The starting design is a nanobody modelled against a bacterial integrase, where it sits on a mostly helical patch.

Target sequence: MSFDPIAATESAKKVRALRKGKNYKKRTSKLEPFRAEIAKMYTSGASLELIALHLETKHKQYAARSTILRYLHSIGVTRHG

Starting nanobody: QVQLQESGGGLVQAGGSLRLSCAASGSTFSFVAMGWYRQAPGKQRELVAHSFRFGFDDYADSVKGRFTISRDNAKNTVYLQMNSLKPEDTAVYYCNAITAKSGSGYEKYWGQGTQVTVSS

Predicted structure:
């Protein structure tokens, strides 16, 4: 939400990449509507299994643990633990 | 195993307040979340609020700013303070708890439900 000059620079690079590969679908993840809550749960200590259960129970959105992890990595979210 | 007992439902006028309580008994292990779902006639059960052990509270957008979830860890009890109630809040409210199983699994528990009716 806040403007971030580093994020703006990364967005410009992505726009140029999109021009090269017109079928690029990086931002079409089924999990994107739940981005903030998934990231917040993960960084707060929730296991991938608990996140999967939450998505299923609250949103009827089914995703394997590996799919959730790949999504988190794709948006730059990591956790030691 | 885990038993959930709800209280505090009833009939209230629009704009009024209610406080729901849910006491958990039978297990001292690993309540990773406690909270509330609701189901109105003809609709699917939906999240109202969940309090996760790791410090994350989750609210449905429709209740943010009006409802507050809280816990009394000494009593294994979760509360839902419902203010500024609207007729569309009318539903059966179900207490929900999530416990960690031995190993890597989770179990969900549900209460019997308590009716909240908001008249205009």
């Amino acid at each position: 939400m806040s403007f971030d000059p580093i994020a703006a620079t990364e967005s410009a690079k992505k726009v140029r990449a999109l021009r090269k590969g017109k079928n690029y679908k990086k931002r079409t993840s089924k999990l994107e509507p739940f981005r903030a809550e998934i990231a917040k749960m993960y960084t707060s200590g929730a296991s991938l299994e608990l996140i999967a259960l939450h998505l299923e129970t609250k949103h009827k959105q089914y995703a394997a643990r590996s799919t959730i992890l790949r999504y988190l990595h794709s948006i730059g979210v990591t956790r030691h633990g | 195993q885990v038993q959930l007992q709800e209280s505090g439902g009833g009939l209230v006028q629009a704009g009024g307040s209610l406080r729901l309580s849910c006491a958990a008994s039978g297990s001292t292990f690993s309540f990773v979340a406690m909270g509330w779902y609701r189901q109105a006639p003809g609709k699917q059960r939906e999240l109202v609020a969940h309090s996760f052990r790791f410090g994350f509270d989750d609210y449905a957008d429709s209740v943010k700013g009006r409802f507050t979830i809280s816990r009394d860890n000494a009593k294994n009890t979760v509360y839902l303070q419902m203010n500024s109630l609207k007729p569309e809040d009318t539903a059966v409210y179900y207490c929900n708890a999530i416990t960690a199983k031995s190993g890597s699994g989770y179990e969900k528990y549900w209460g019997q439900g308590t009716q909240v009716t908001v008249s205009s």

Numbering is sequential along each chain, not an antibody scheme. The binder's CDR2 residues F52, F54 and F56 surround target M41, while V32 in CDR1 and I98 and Y106 in CDR3 meet target L50. Every effect on binding reported here comes from a calculation on computed structures, with no experiment behind it. Each variant is compared with the template, the best design so far.

What does K108F do in CDR3?

Result: The predicted effect is negative. The lysine lies against target L53 and hydrogen-bonds to T57. Phenylalanine cannot make that bond, and the variant has no reliable pose.

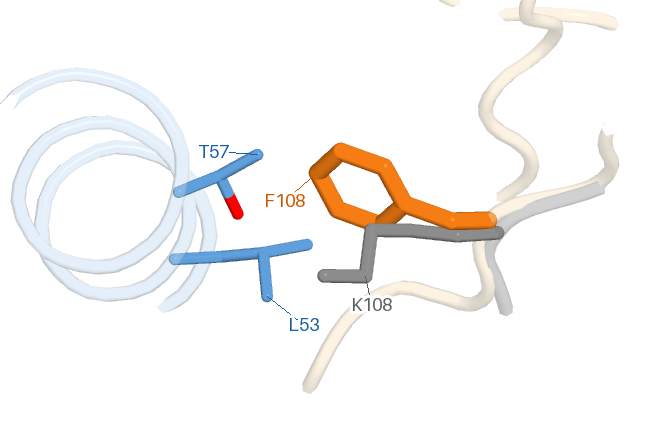
K108F is overlaid on the template's pose near target L53 and T57, with the old side chain gray, the new one orange and target residues blue. Here and below, any dashes link polar atoms that lie close in one sampled model; the text follows the consensus of the predictions, so the two can differ.

How does D58M fare in CDR2?

Result: It is disfavored by the calculation. The aspartate sits near the like-charged target E37 but forms a salt bridge with target K58. Methionine removes the charge behind both interactions, and its placement is uncertain.

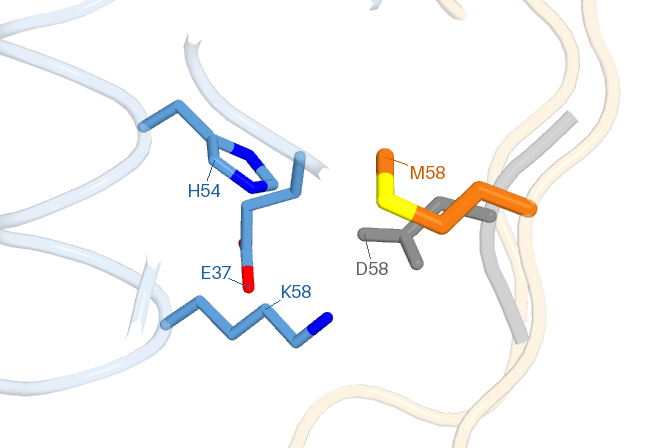
D58M is overlaid on the template's pose beside target E37, H54 and K58.

What follows from F52Y/R53D/Y106F, across CDR2 and CDR3?

Result: A predicted gain makes this the template. Y52 still covers target M41 and L50 and adds a hydrogen bond to H54. F106 gives up a hydrogen bond to target S47 but reaches the nonpolar L53, and position 53 of the binder has no stable contact either way. Elsewhere, binder Y59 gains a backbone hydrogen bond to target K58, while binder I98 and K108 lose contacts. No single change can take the credit.

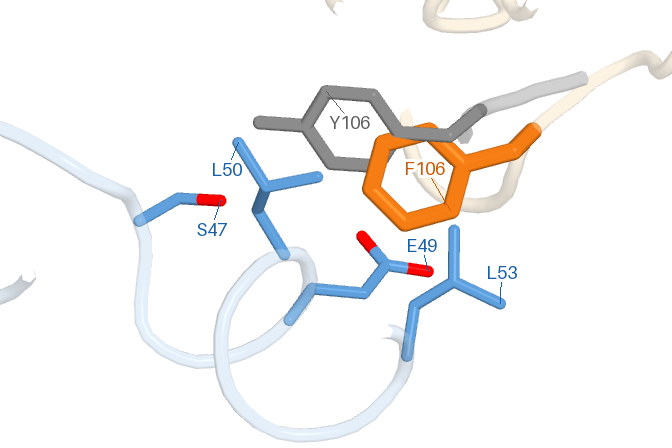
Y106F is shown with target S47, E49, L50 and L53.

What about T28I/A33V in CDR1?

Result: The pair is favored by the calculation and carried forward. Position 28 stays off the target, but V33 grazes target L50, and its neighbor V32 now rests on that leucine. A snugger nonpolar fit may be the reason.

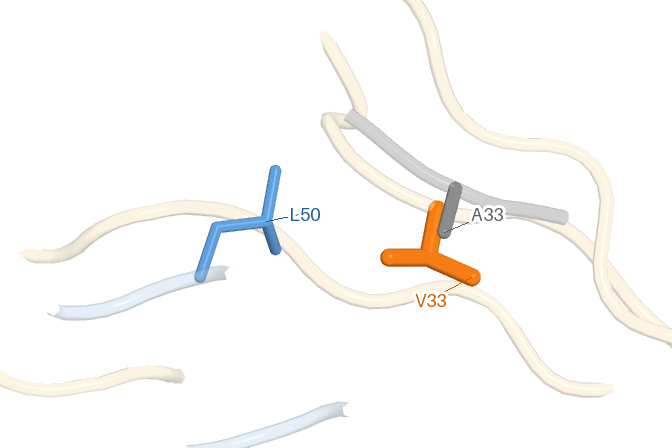
A33V appears beside target L50.

How does CDR2 respond to F54Y/F56A/Y59Q?

Result: There is a large predicted loss, with no dependable pose. Both phenylalanines cover target M41 in the template. Stripping the ring from position 56 may be costly, although the three changes cannot be separated.

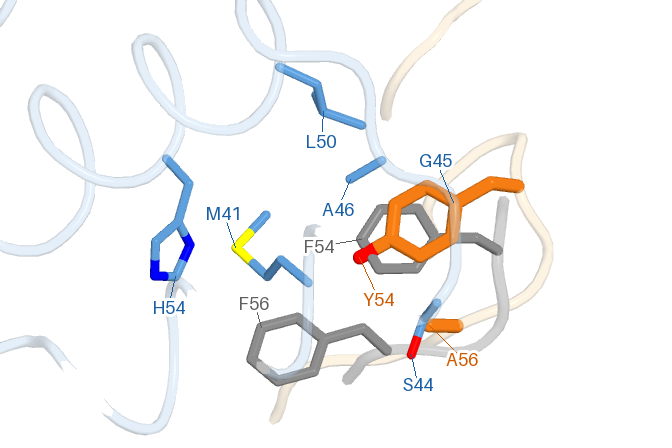
F54Y and F56A are shown with target M41, S44, A46, L50 and H54.

Does Y59L make a difference?

Result: It is predicted to be tolerated, with about the same outcome, and the template stays. This position hydrogen-bonds to target K58 through its backbone, which leucine also supplies.

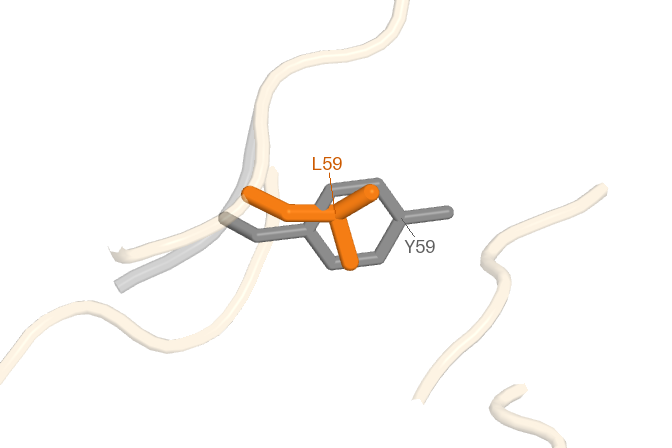
Y59L is shown with no target residue close enough to draw.

What happens with M34V/S104G, in CDR1 and CDR3?

Result: The calculation disfavors it. Position 34 has no lasting target contact, and glycine at 104 still brushes target E49 but no longer R65. The pose shifts and binder V32 leaves target L50, suggesting an indirect effect on how the loops sit.

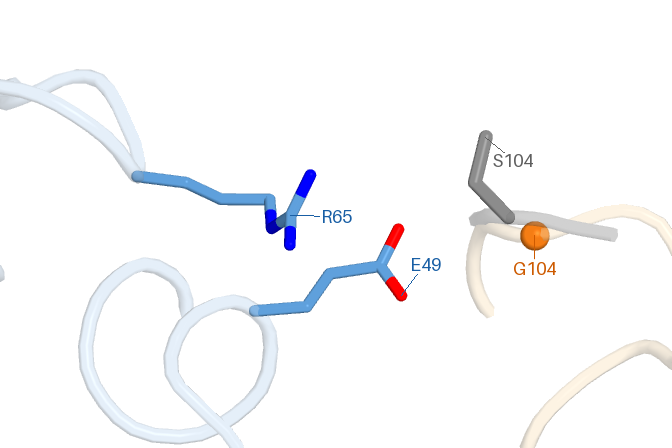
S104G appears near target E49 and R65.

How does F54L/G105D/K108E compare with the template?

Result: It is predicted to be severely damaging, and the variant cannot be placed with confidence. It replaces the CDR2 ring over target M41 and L50 and adds two acids to CDR3. Since the backbone of G105 bonds to target E49, aspartate there might be repelled.

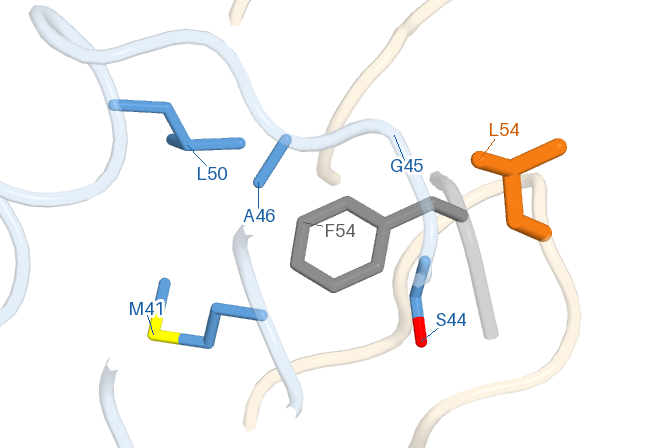
F54L is shown among target M41, S44, G45, A46 and L50.

What comes of F56L/S104Y/G105L?

Result: The outcome is a predicted loss. Y104 lies against target E49 and R65, and L56 against K40 and M41. However, position 105 loses its backbone bond to target E49, and binder V32 and D58 part from target L50 and H54, respectively. The new contacts apparently do not compensate.

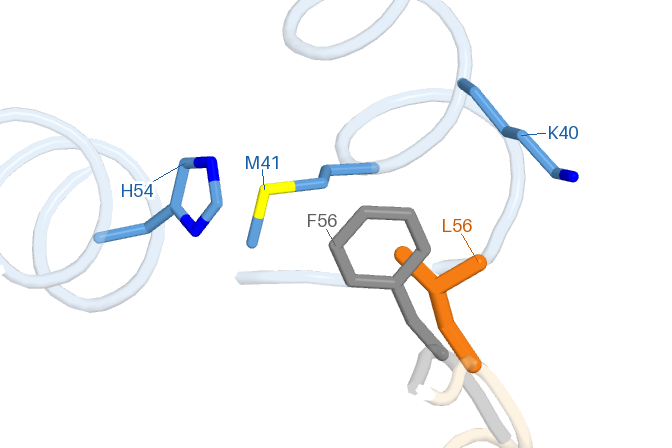
F56L appears with target K40, M41 and H54.

What does D58T do in CDR2?

Result: The predicted effect is positive, and this becomes the template. Threonine keeps the contact with target H54 without putting a negative charge near E37. Binder F56 now settles against both, and framework D61 takes over the salt bridge to target K58, though Y52 loses its hydrogen bond. Methionine was disfavored here on the starting design, so threonine's small, polar shape may matter as well as its neutrality.

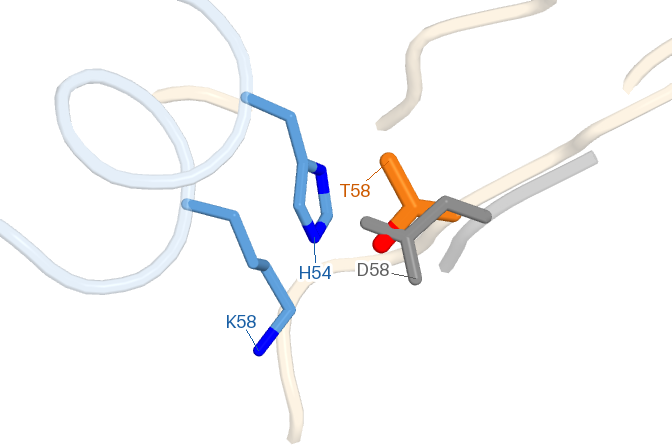
D58T is shown beside target H54 and K58.

How does V33W/F54V fare, enlarging one side chain and shrinking another?

Result: It is predicted to be damaging. W33 leans on target L53, while V54 trades M41 and L50 for G45. Binder H50 loses its contact with target T57, and the D61 salt bridge breaks, perhaps because the bulky tryptophan alters the fit.

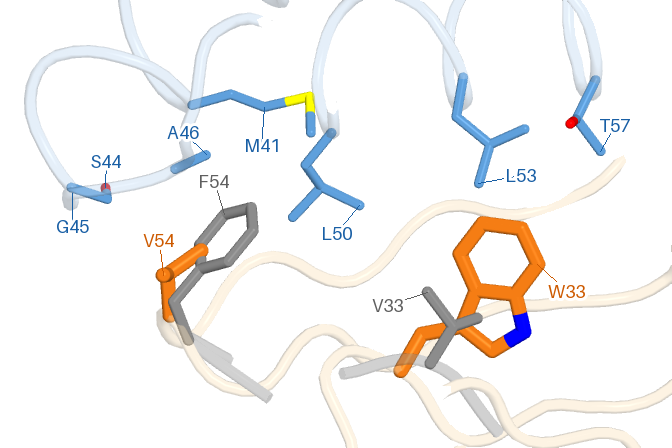
V33W and F54V appear with target M41, S44, G45, A46, L50, L53 and T57.

What is the effect of Y52E in CDR2?

Result: The calculation strongly disfavors it and finds no trustworthy pose. The tyrosine spans target M41, L50 and H54, a largely nonpolar surface where burying a charged glutamate is probably expensive.

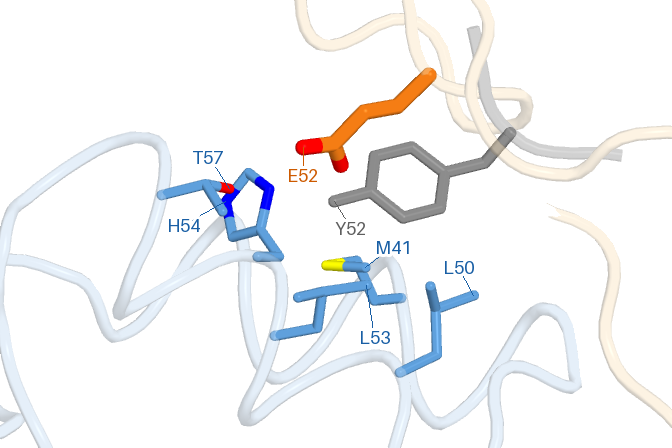
Y52E is shown with target M41, L50, L53, H54 and T57.

What does F56L do by itself?

Result: It brings a large predicted loss. Leucine keeps target M41 but lets go of E37 and H54, so a broad, flat ring seems better able to span them. The hydrogen bond from binder Y52 to target H54 returns without offsetting the loss.

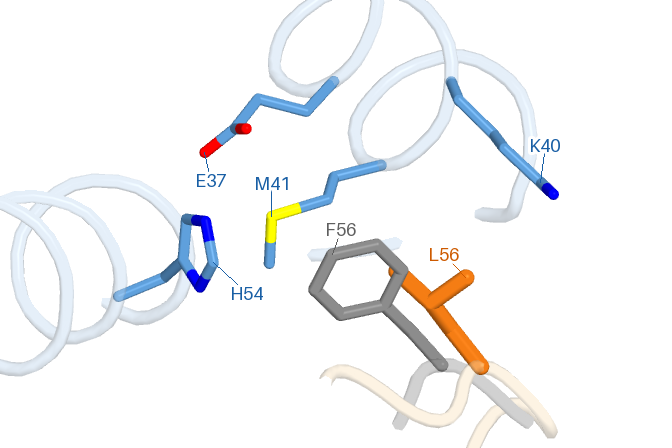
F56L appears among target E37, K40, M41 and H54.

What about V32T/F54D/Y59R, in CDR1 and CDR2?

Result: The predicted effect is strongly negative, and the pose is unresolved. V32 and F54 both rest on target L50, which polar replacements should suit poorly, and R59 could bring a positive charge near target K58. Any of these may contribute.

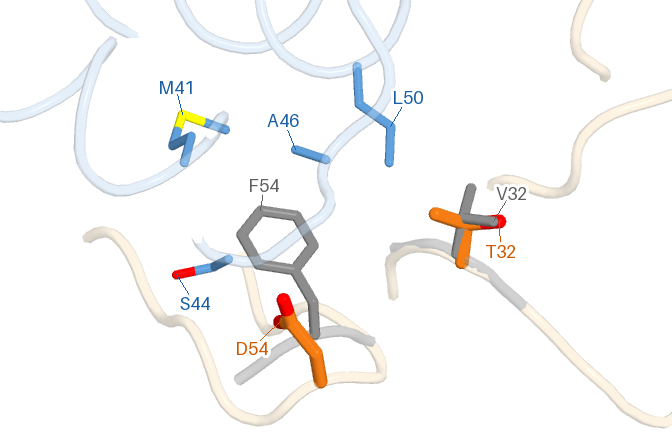
V32T and F54D are overlaid on the template's pose near target M41, S44, A46 and L50.

Does V33T matter in CDR1?

Result: It is predicted to be highly damaging. Valine lightly touches target L50 and L53, whereas threonine, similar in size but polar, holds neither. A hydroxyl may be unwelcome beside these leucines, but such faint contacts do not explain the size of the loss.

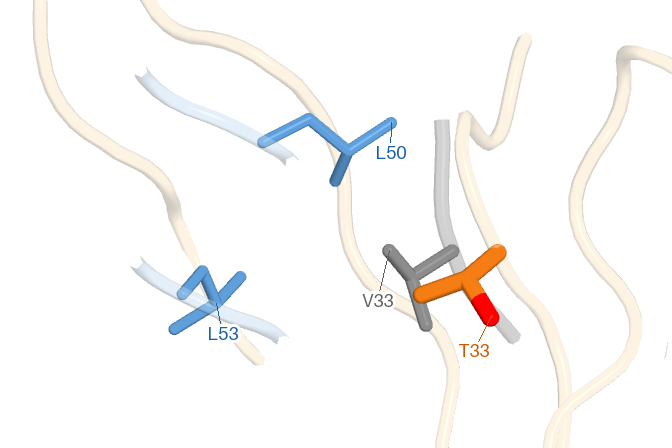
V33T is shown beside target L50 and L53.

How does Y52L/F56L/Y59E turn out?

Result: This variant is heavily disfavored by the calculation and has no reliable placement. It removes both CDR2 rings that cover target M41 and H54. F56L alone already gives a large predicted loss, so the roles of the other changes are unclear.

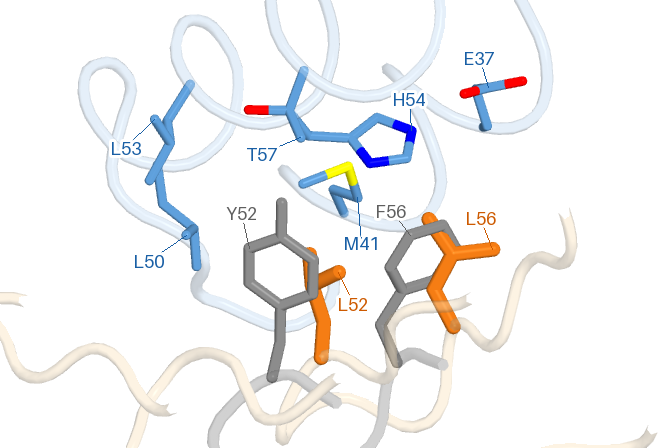
Y52L and F56L appear with target E37, M41, L50, L53, H54 and T57.

What happens with F106N in CDR3?

Result: The predicted effect is roughly neutral, and the template keeps F106. The ring covers target E49, L50 and L53, while asparagine only skims the first two. Binder Y52, F56 and G105 also lose interactions, so the contacts do not account for this tolerance.

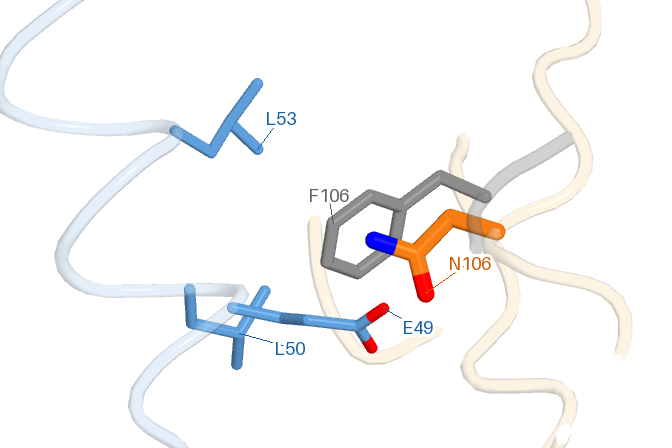
F106N is shown with target E49, L50 and L53.

What does F54V do by itself?

Result: It is predicted to be advantageous and joins the template. Valine gives up target M41 and L50, keeps S44 and A46, and adds G45. A compact nonpolar side chain may fit better where the target's helix runs into a loop. This also points to V33W as the liability in V33W/F54V.

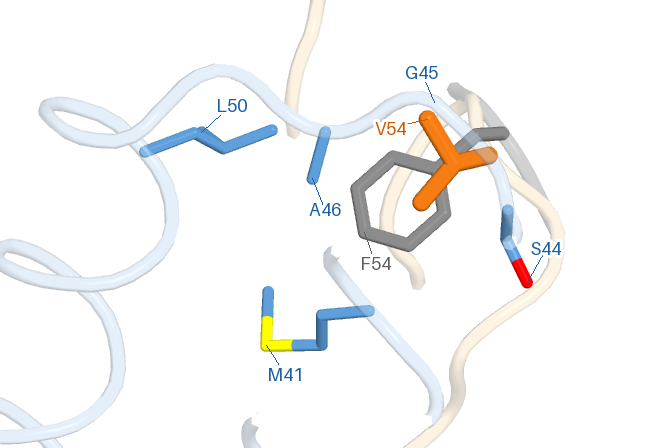
F54V appears among target M41, S44, G45, A46 and L50.

What follows from T58D/S104G?

Result: There is a predicted loss. Position 104 grazes target E49 either way. D58 regains its salt bridge to target K58, but binder D61 loses its own, and a negative charge again lies near target E37. That makes T58D the likelier cause, though the glycine may contribute.

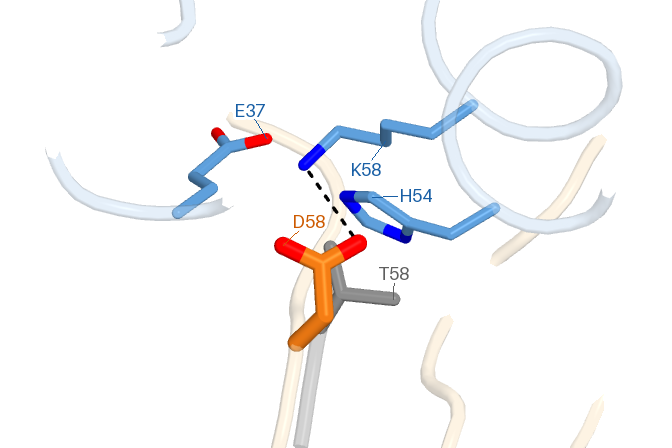
T58D is shown beside target E37, H54 and K58.

The best design overall carries T28I/A33V/F52Y/R53D/F54V/D58T/Y106F. It shows a large predicted gain over the start, and its interface is modelled with confidence.

Final nanobody: QVQLQESGGGLVQAGGSLRLSCAASGSIFSFVVMGWYRQAPGKQRELVAHSYDVGFDTYADSVKGRFTISRDNAKNTVYLQMNSLKPEDTAVYYCNAITAKSGSGFEKYWGQGTQVTVSS

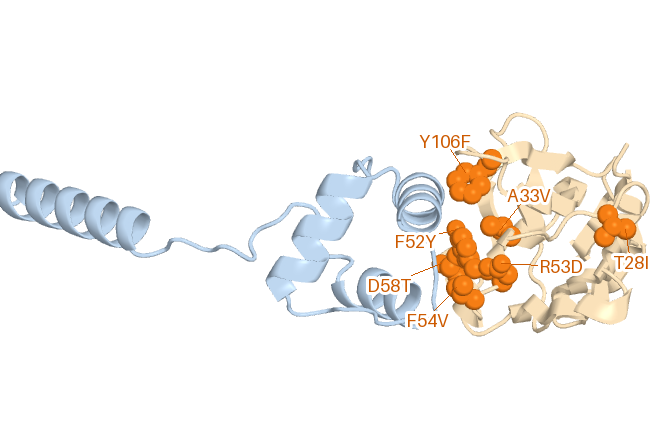
The whole final complex shows the target in pale blue, the binder in pale orange and side chains that differ from the start as orange spheres.

What does this target want from a binder?

The predictions favor nonpolar and aromatic cover over target M41, L50 and H54, supplied mainly by CDR2. That means rings at binder positions 52 and 56, with a compact valine at 54 against target S44, G45 and A46. At binder position 58 they favor a small, neutral threonine, leaving framework D61 to pair with target K58. Valines at 32 and 33 suit the surface around target L50. In CDR3, the backbone of G105 bonds to target E49, and F106 covers the nearby leucines, although asparagine is tolerated there.

The calculations argue against an acid at binder position 52 or 58, leucine in place of the ring at 56, and a polar or very bulky residue at 33. More contacts are no guarantee of a predicted gain: the hydrogen bond between binder Y52 and target H54 appears in several disfavored variants and is absent from the best design.